# Mutating a minibinder against the antirestriction protein ArdA

The target was ArdA, an antirestriction protein from Clostridium; the sequence used may represent just one domain.

Target sequence: MFEIYIYNLGTYNTIYTSVTNLDELEDEIFKATNHGMNDYEVGILDYPYDFKVNDLHTLFKIAEDYQTRIEDVGALLHCFSDNEVIEILEKGKFYTIVDSDNEVNAFEEYANEYDIIEIPPHLENYIDYKSMMIDWQHNGLAVEHIGNGQYLIVDTW

Starting binder, 67 residues: EEPLTPEQEVLVALIIEILEASGDVNSQRAIFDAKKRVRKRAPGISKSEFALVFARALKIARRRQAQ

The two are predicted to dock like this:
């Protein structure tokens, strides 16, 4: 799933491979480093998702520890520190990923999809979602661009 | 680990029931539904009490699913 290279700093050889989880990553590193005898570097060549992360081990470890989809953990790590992501998952803060061209439309889709506001149908066109989003962001709602027309929304509680 | 009040224990049990019924205790839809249900059941709940009952319920539900 993730295309990676493992550069052996002891032999100067590079291995190109694919991994999907922590066990596969650790196994590939073990093989590439002469059973762990050498220092190494890991680089990500291709992502199966639209986020970027600094460290695959952290991504896979958190996903395993909290039994959370890799795509969700990766999106969270793209926008937040490791400790913030752990807090989100530990406390069960609601989050969602929304496909949209801009953050206001992403917020509107989130609000409608999850019935955040009960709006009579005849009033739907009168809602100022931009002002509502700004107010909620001042109260701690996160609306973060993760690239490729996607936004991560994290609720305060 | 801080002991829960009887009222908090009721909320924890409710959250666990909703999460386990979903088939995936980390389902964002299930978490959202549980939050909505807790707010309806305890409309005056503080943010800290809300976080406490959810953290406890998720810890239990995740442990059960992992077994």
């Amino acid at each position: 799933m993730f295309e990676i290279y493992i550069y052996n700093l002891g032999t100067y050889n590079t291995i190109y491979t694919s991994v999907t989880n922590l066990d596969e990553l650790e196994d590939e590193i073990f093989k590439a480093t002469n059973h762990g005898m050498n220092d190494y570097e890991v680089g990500i060549l291709d992502y199966p998702y639209d986020f970027k992360v600094n460290d695959l081990h952290t991504l896979f470890k958190i996903a395993e520890d909290y039994q959370t989809r890799i795509e969700d953990v990766g999106a969270l790590l793209h926008c937040f520190s490791d400790n913030e992501v752990i807090e989100i998952l530990e406390k069960g803060k609601f989050y969602t990923i929304v496909d949209s061209d801009n953050e206001v439309n992403a917020f509107e889709e989130y609000a409608n999809e999850y019935d955040i506001i009960e709006i009579p149908p005849h009033l739907e066109n009168y809602i100022d979602y931009k002002s509502m989003m700004i107010d909620w962001q001042h109260n701690g709602l996160a609306v973060e661009h993760i690239g490729n027309g996607q936004y991560l929304i994290v609720d305060t509680w | 680990e801080e002991p829960l009040t009887p009222e908090q224990e009721v909320l924890v049990a409710l959250i666990i029931e909703i999460l386990e019924a979903s088939g995936d205790v980390n389902s964002q839809r299930a978490i959202f539904d549980a939050k909505k249900r807790v707010r309806k059941r305890a409309p005056g709940i503080s943010k800290s009490e809300f976080a406490l009952v959810f953290a406890r319920a998720l810890k239990i539900a995740r442990r059960r699913q992992a077994q």

The site on the target included Tyr66 to Thr68, Leu89 to Tyr95, Glu113 to Ile116, and Asp155 to Trp157 at the chain's end. The binder faced it mainly with its second and third helices.

All structures and binding outcomes here were computed, not measured. Each variant was built from and compared with the best design so far, called the parent sequence. Mutated residues always belong to the binder.

## Variant 1

Mutating lysine 47 to isoleucine ranked lower. In helix 3, Lys47 had rested against the target's Trp157, and without it the binder could not be placed reliably. A long, flexible side chain may suit that ring better than a short, branched one.

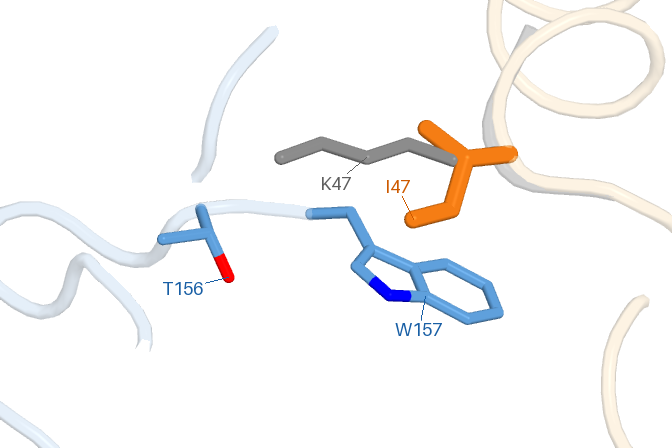
Lysine 47 to isoleucine near target Thr156 and Trp157, with the old side chain gray, the new one orange and target residues blue. In every panel, a dashed line is a polar contact in that particular model; the discussion ignores those that don't recur across predictions.

## Variant 2

Phenylalanine 32 to valine left the ranking about level, and the parent sequence stayed. From helix 2, Phe32 had touched the target's hydrophobic Phe94, Tyr114 and Ile116, whereas valine reached only Phe94. The contacts did not explain why that loss was tolerated.

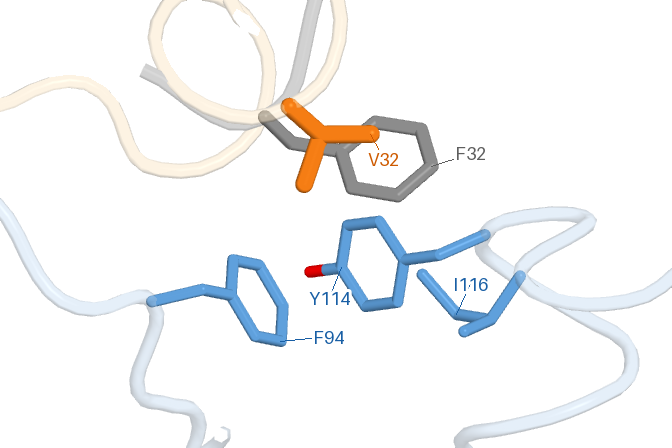
Phenylalanine 32 to valine beside target Phe94, Tyr114 and Ile116.

## Variant 3

With lysine 35 changed to tyrosine, the design ranked far lower. This helix 2 lysine had hydrogen-bonded to the target backbone at Gly92 and Trp157 while lying against Lys93, Phe94 and Trp157. The variant's placement was uncertain, perhaps because a rigid, neutral ring could not imitate a flexible, charged donor.

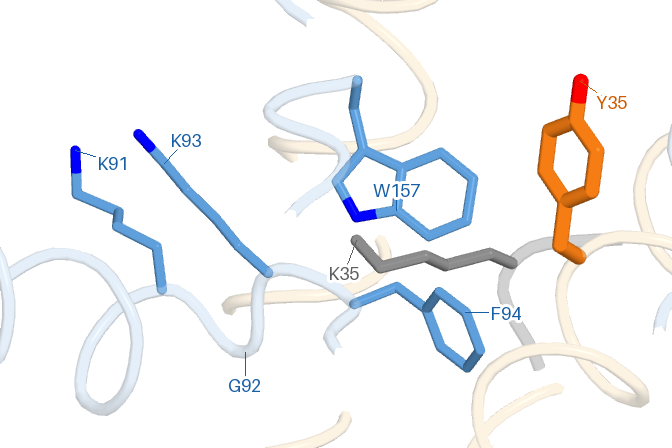
Lysine 35 to tyrosine among target Gly92, Lys93, Phe94 and Trp157.

## Variant 4

Isoleucine 31 to proline, arginine 39 to serine and phenylalanine 54 to methionine together ranked far lower, with no dependable binding geometry. Arg39 had hydrogen-bonded to the backbone of target Trp157, while Ile31 and Phe54 only grazed Gly92 and Lys91, respectively. Proline could have disrupted helix 2, but no mutation was tested alone.

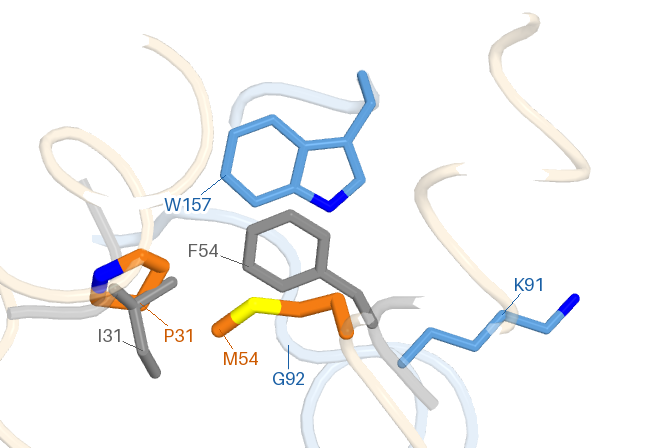
Isoleucine 31 to proline and phenylalanine 54 to methionine near target Lys91, Gly92 and Trp157.

## Variant 5

Glutamine 28 to glutamate ranked far lower and left the complex poorly defined. Gln28, in helix 2, had nestled against target Phe94 and Tyr95 and hydrogen-bonded to the Tyr95 backbone. Glutamate has nearly the same shape, so the lost amide donor or the added charge was probably responsible.

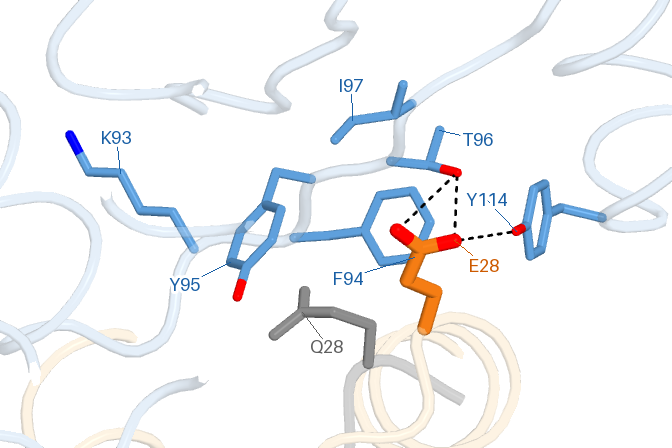
Glutamine 28 to glutamate beside target Phe94 and Tyr95.

## Variant 6

Combining arginine 29 to alanine, arginine 39 to phenylalanine and serine 46 to leucine gave a far lower ranking and no trustworthy placement. Arg29 had formed a salt bridge with target Glu113 and leaned on Tyr114. Arg39 had bonded to the Trp157 backbone, and loop residue Ser46 had brushed Trp157. Losing either arginine could have mattered.

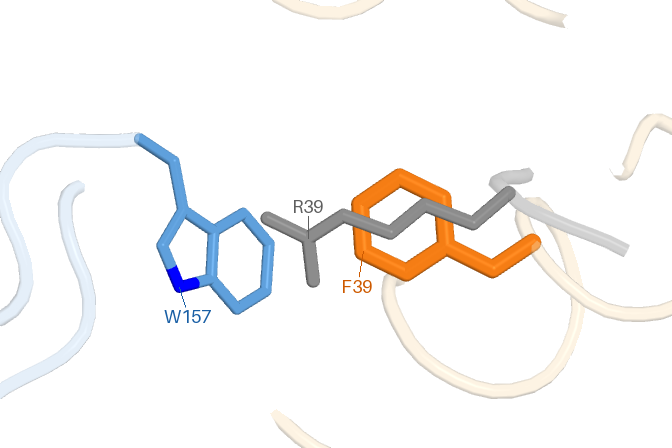
Arginine 39 to phenylalanine next to target Trp157.

## Variant 7

The design carrying arginine 62 to phenylalanine ranked far lower, and its position on the target was unresolved. From helix 3, Arg62 had lain against target Tyr66 and hydrogen-bonded to the Leu89 backbone. A phenyl ring offers no such donor, which may explain the drop.

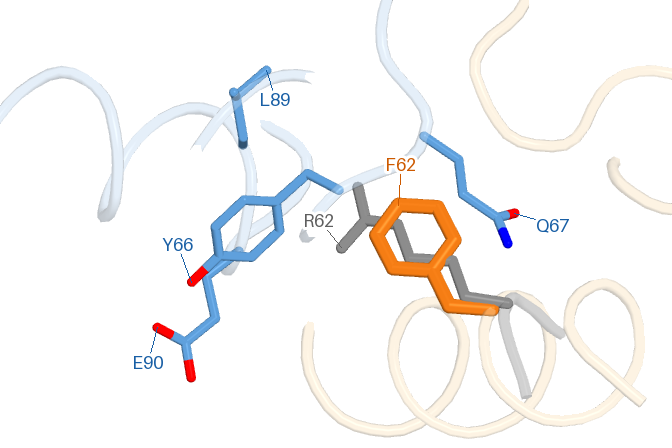
Arginine 62 to phenylalanine near target Tyr66 and Leu89.

## Variant 8

Leucine 58 to serine ranked lower, with no clear docking arrangement. This helix 3 leucine had only skimmed target Leu89 to Gly92. Its hydrophobic bulk may have sheltered the interface or supported the binder's own fold.

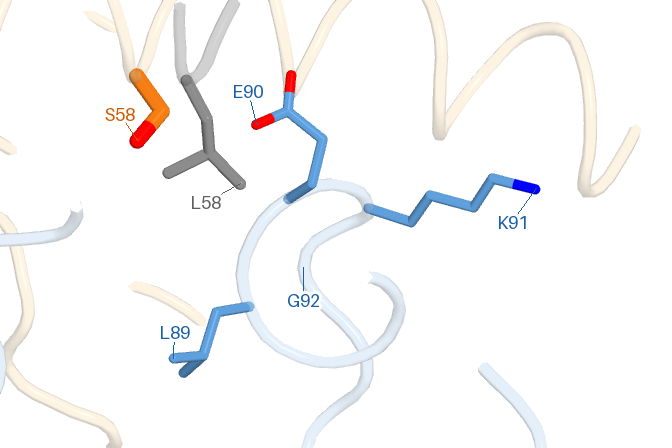
Leucine 58 to serine facing target Leu89 to Gly92.

## Variant 9

Glutamine 28 to isoleucine, leucine 58 to arginine and arginine 62 to leucine jointly ranked far lower. No reliable complex emerged. The side chains that had bonded to the target backbone at Tyr95 and Leu89 were gone, and a charge replaced Leu58, so blame could not be apportioned.

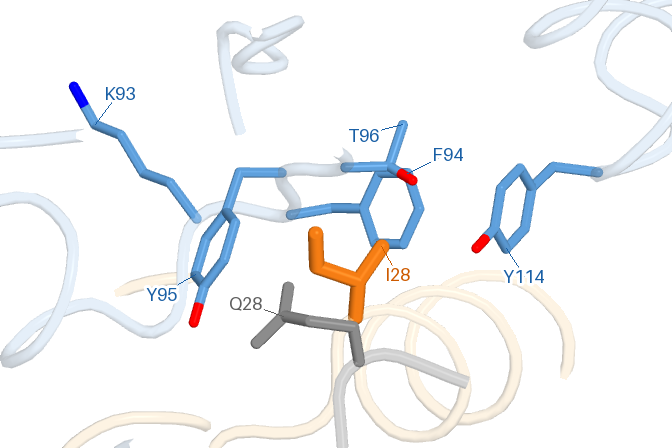
Glutamine 28 to isoleucine near target Phe94 and Tyr95, with the variant overlaid on the parent's pose.

## Variant 10

Changing isoleucine 45 to aspartate ranked lower. The loop isoleucine had grazed target Trp157, while aspartate made no lasting contact. Binder Lys36 gained a salt bridge to Asp115, but Asn26 lost its bond to the Tyr66 backbone and Lys35 its contact with Lys93, suggesting an indirect shift in the fit.

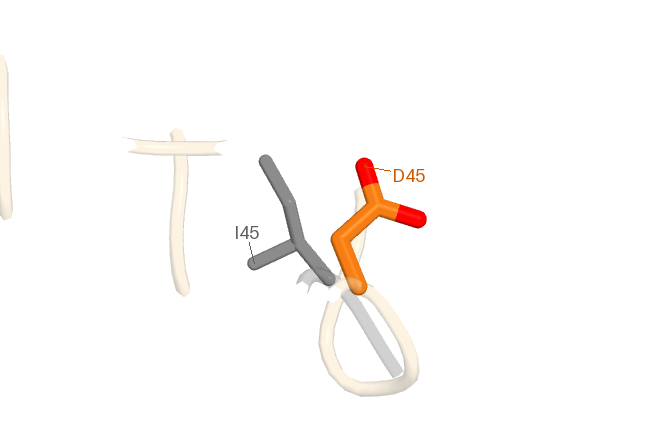
Isoleucine 45 to aspartate, with the old binder overlaid on the new pose and no target residue close enough to draw.

## Variant 11

Phenylalanine 32 to methionine ranked far higher and became the parent sequence. Methionine kept the contacts with target Phe94, Tyr114 and Ile116, and binder Lys36 gained a hydrogen bond to the Tyr114 backbone. Since valine had merely matched phenylalanine, the patch perhaps rewarded reach combined with flexibility.

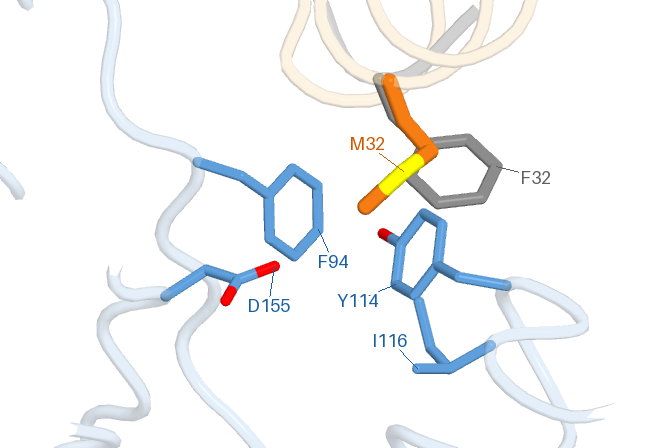
Phenylalanine 32 to methionine against target Phe94, Tyr114 and Ile116.

## Variant 12

Alanine 55 to glutamate ranked lower. The helix 3 alanine had lightly touched target Glu90 and Lys91, and its replacement brought a negative charge close to Glu90, probably causing repulsion. Binder Lys47 picked up Thr156, but contacts with Tyr66, Lys91 and Lys93 were lost elsewhere.

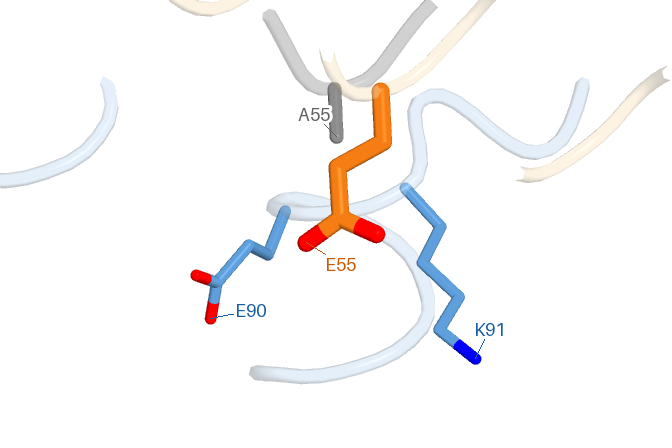
Alanine 55 to glutamate beside target Glu90 and Lys91.

## Variant 13

A variant with arginine 29 to leucine, phenylalanine 50 to glutamine and leucine 58 to threonine ranked far lower. Leu29 still touched target Tyr114 but lacked arginine's salt bridge and backbone hydrogen bond with Glu113. Gln50 retained contact with Trp157, and Thr58 pressed against Gly92. Binder Lys35 shifted from Gly92 and Lys93 toward Asp155 and Thr156. The lost Glu113 pairing was one possible cause among several.

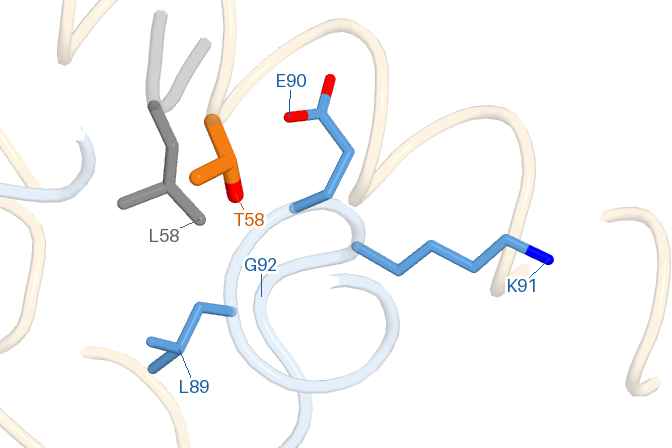
Leucine 58 to threonine near target Leu89 to Gly92.

## Variant 14

Asparagine 26 to alanine ranked higher and was carried forward. This loop position traded hydrogen bonds with the target backbone at Tyr66 and Gln67 for contact with Thr68. Exposed hydrogen bonds compete with water, so they may have been worth less than a small, snug side chain.

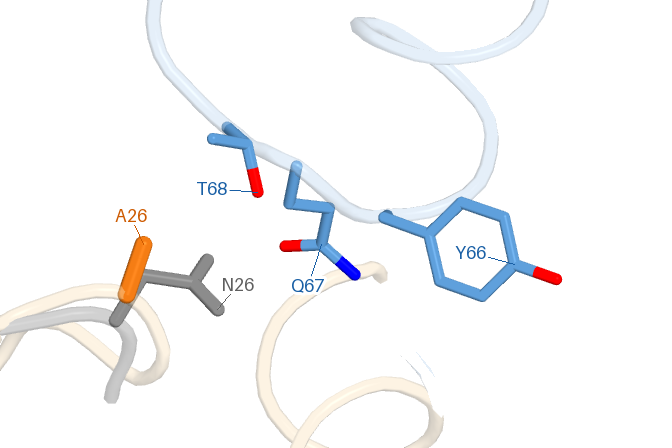
Asparagine 26 to alanine beside target Tyr66, Gln67 and Thr68.

## Variant 15

Leucine 58 to asparagine ranked far lower. Where leucine had made only glancing contact, asparagine hydrogen-bonded to the target backbone at Leu89 and Glu90 and touched Gly92. Despite other gains, binder Lys35 lost Gly92 and Lys93, and Arg62 lost a backbone bond to Tyr66. As with serine, a polar group seemed a poor substitute for leucine's hydrophobic bulk.

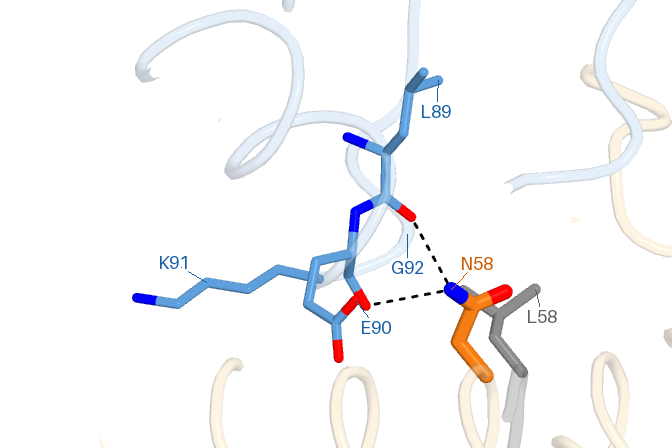
Leucine 58 to asparagine facing target Leu89, Glu90 and Gly92.

## Variant 16

Serine 27 to aspartate, lysine 35 to arginine and serine 46 to threonine together ranked higher, giving a new parent sequence. Arg35 kept the bonds to the target backbone at Gly92 and Trp157 and added a salt bridge to Asp155, though lysine's nonpolar contacts were lost. Binder Ile31 settled against Phe94, and Arg39 against Trp157. In the loops, position 27 still had no persistent contact and position 46 still grazed Trp157. Arginine was a plausible contributor but was never tested alone.

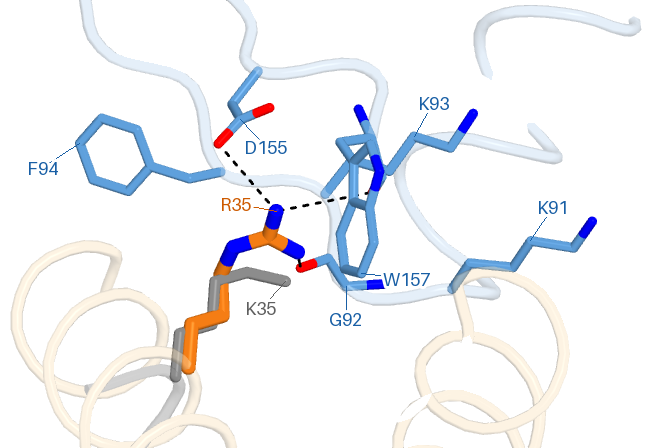
Lysine 35 to arginine among target Gly92, Asp155 and Trp157.

## Variant 17

Valine 25 to threonine ranked about the same and was not kept. Both similarly shaped residues just brushed target Gln67 from the loop. Binder Arg62 gained contact with Gln67 while Ala26 lost Thr68, possibly an even exchange.

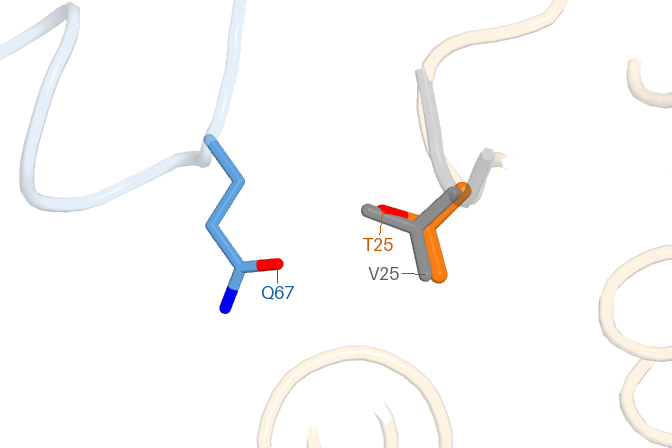
Valine 25 to threonine near target Gln67.

## Variant 18

Glutamine 28 to aspartate, arginine 29 to glycine and arginine 35 to valine ranked far lower as a set, and the binder could not be located with confidence. Helix 2 gave up the side chains that had engaged target Tyr95, Glu113 and Asp155, and glycine may also have loosened the helix. Their separate effects were unknown.

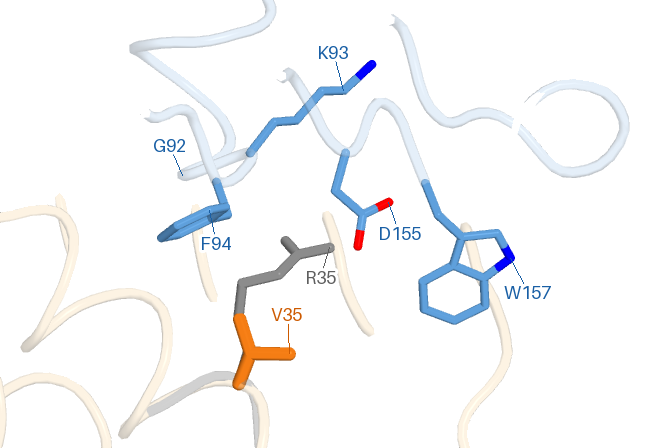
Arginine 35 to valine near target Gly92, Asp155 and Trp157, with the variant overlaid on the parent's pose.

## The final design

Variant 16 was the best overall, ranking far higher than the start with a confidently predicted interface. It carried asparagine 26 to alanine, serine 27 to aspartate, phenylalanine 32 to methionine, lysine 35 to arginine and serine 46 to threonine.

Final sequence: EEPLTPEQEVLVALIIEILEASGDVADQRAIMDARKRVRKRAPGITKSEFALVFARALKIARRRQAQ

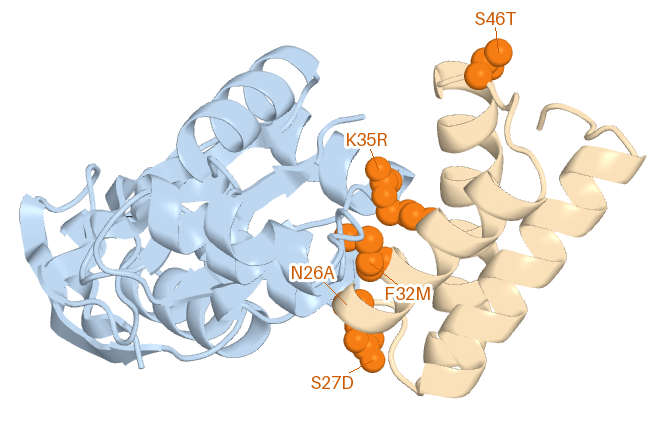
The final complex, with the target pale blue, the binder pale orange and side chains that differ from the start as orange spheres.

## What this target wants from a binder

In helix 2, the predictions favored a flexible hydrophobic methionine at 32 against target Phe94, Tyr114 and Ile116, surrounded by hydrogen-bond donors. These were a neutral amide at 28 for the Tyr95 backbone, and lysine or arginine at 35 for the Gly92 and Trp157 backbone. Arg29 paired with Glu113, although it was only ever mutated alongside other positions.

In helix 3, they favored keeping Lys47 on target Trp157, where Phe50 also sat, along with Arg62 reaching Tyr66 and Leu89, and hydrophobic leucine at 58. In the loop near Thr68, a small alanine at 26 was preferred.

The predictions disfavored acidic side chains at binder positions 28, 45 and 55, aromatic rings at 35 and 62, isoleucine at 47, and polar replacements at 58, even one that added hydrogen bonds.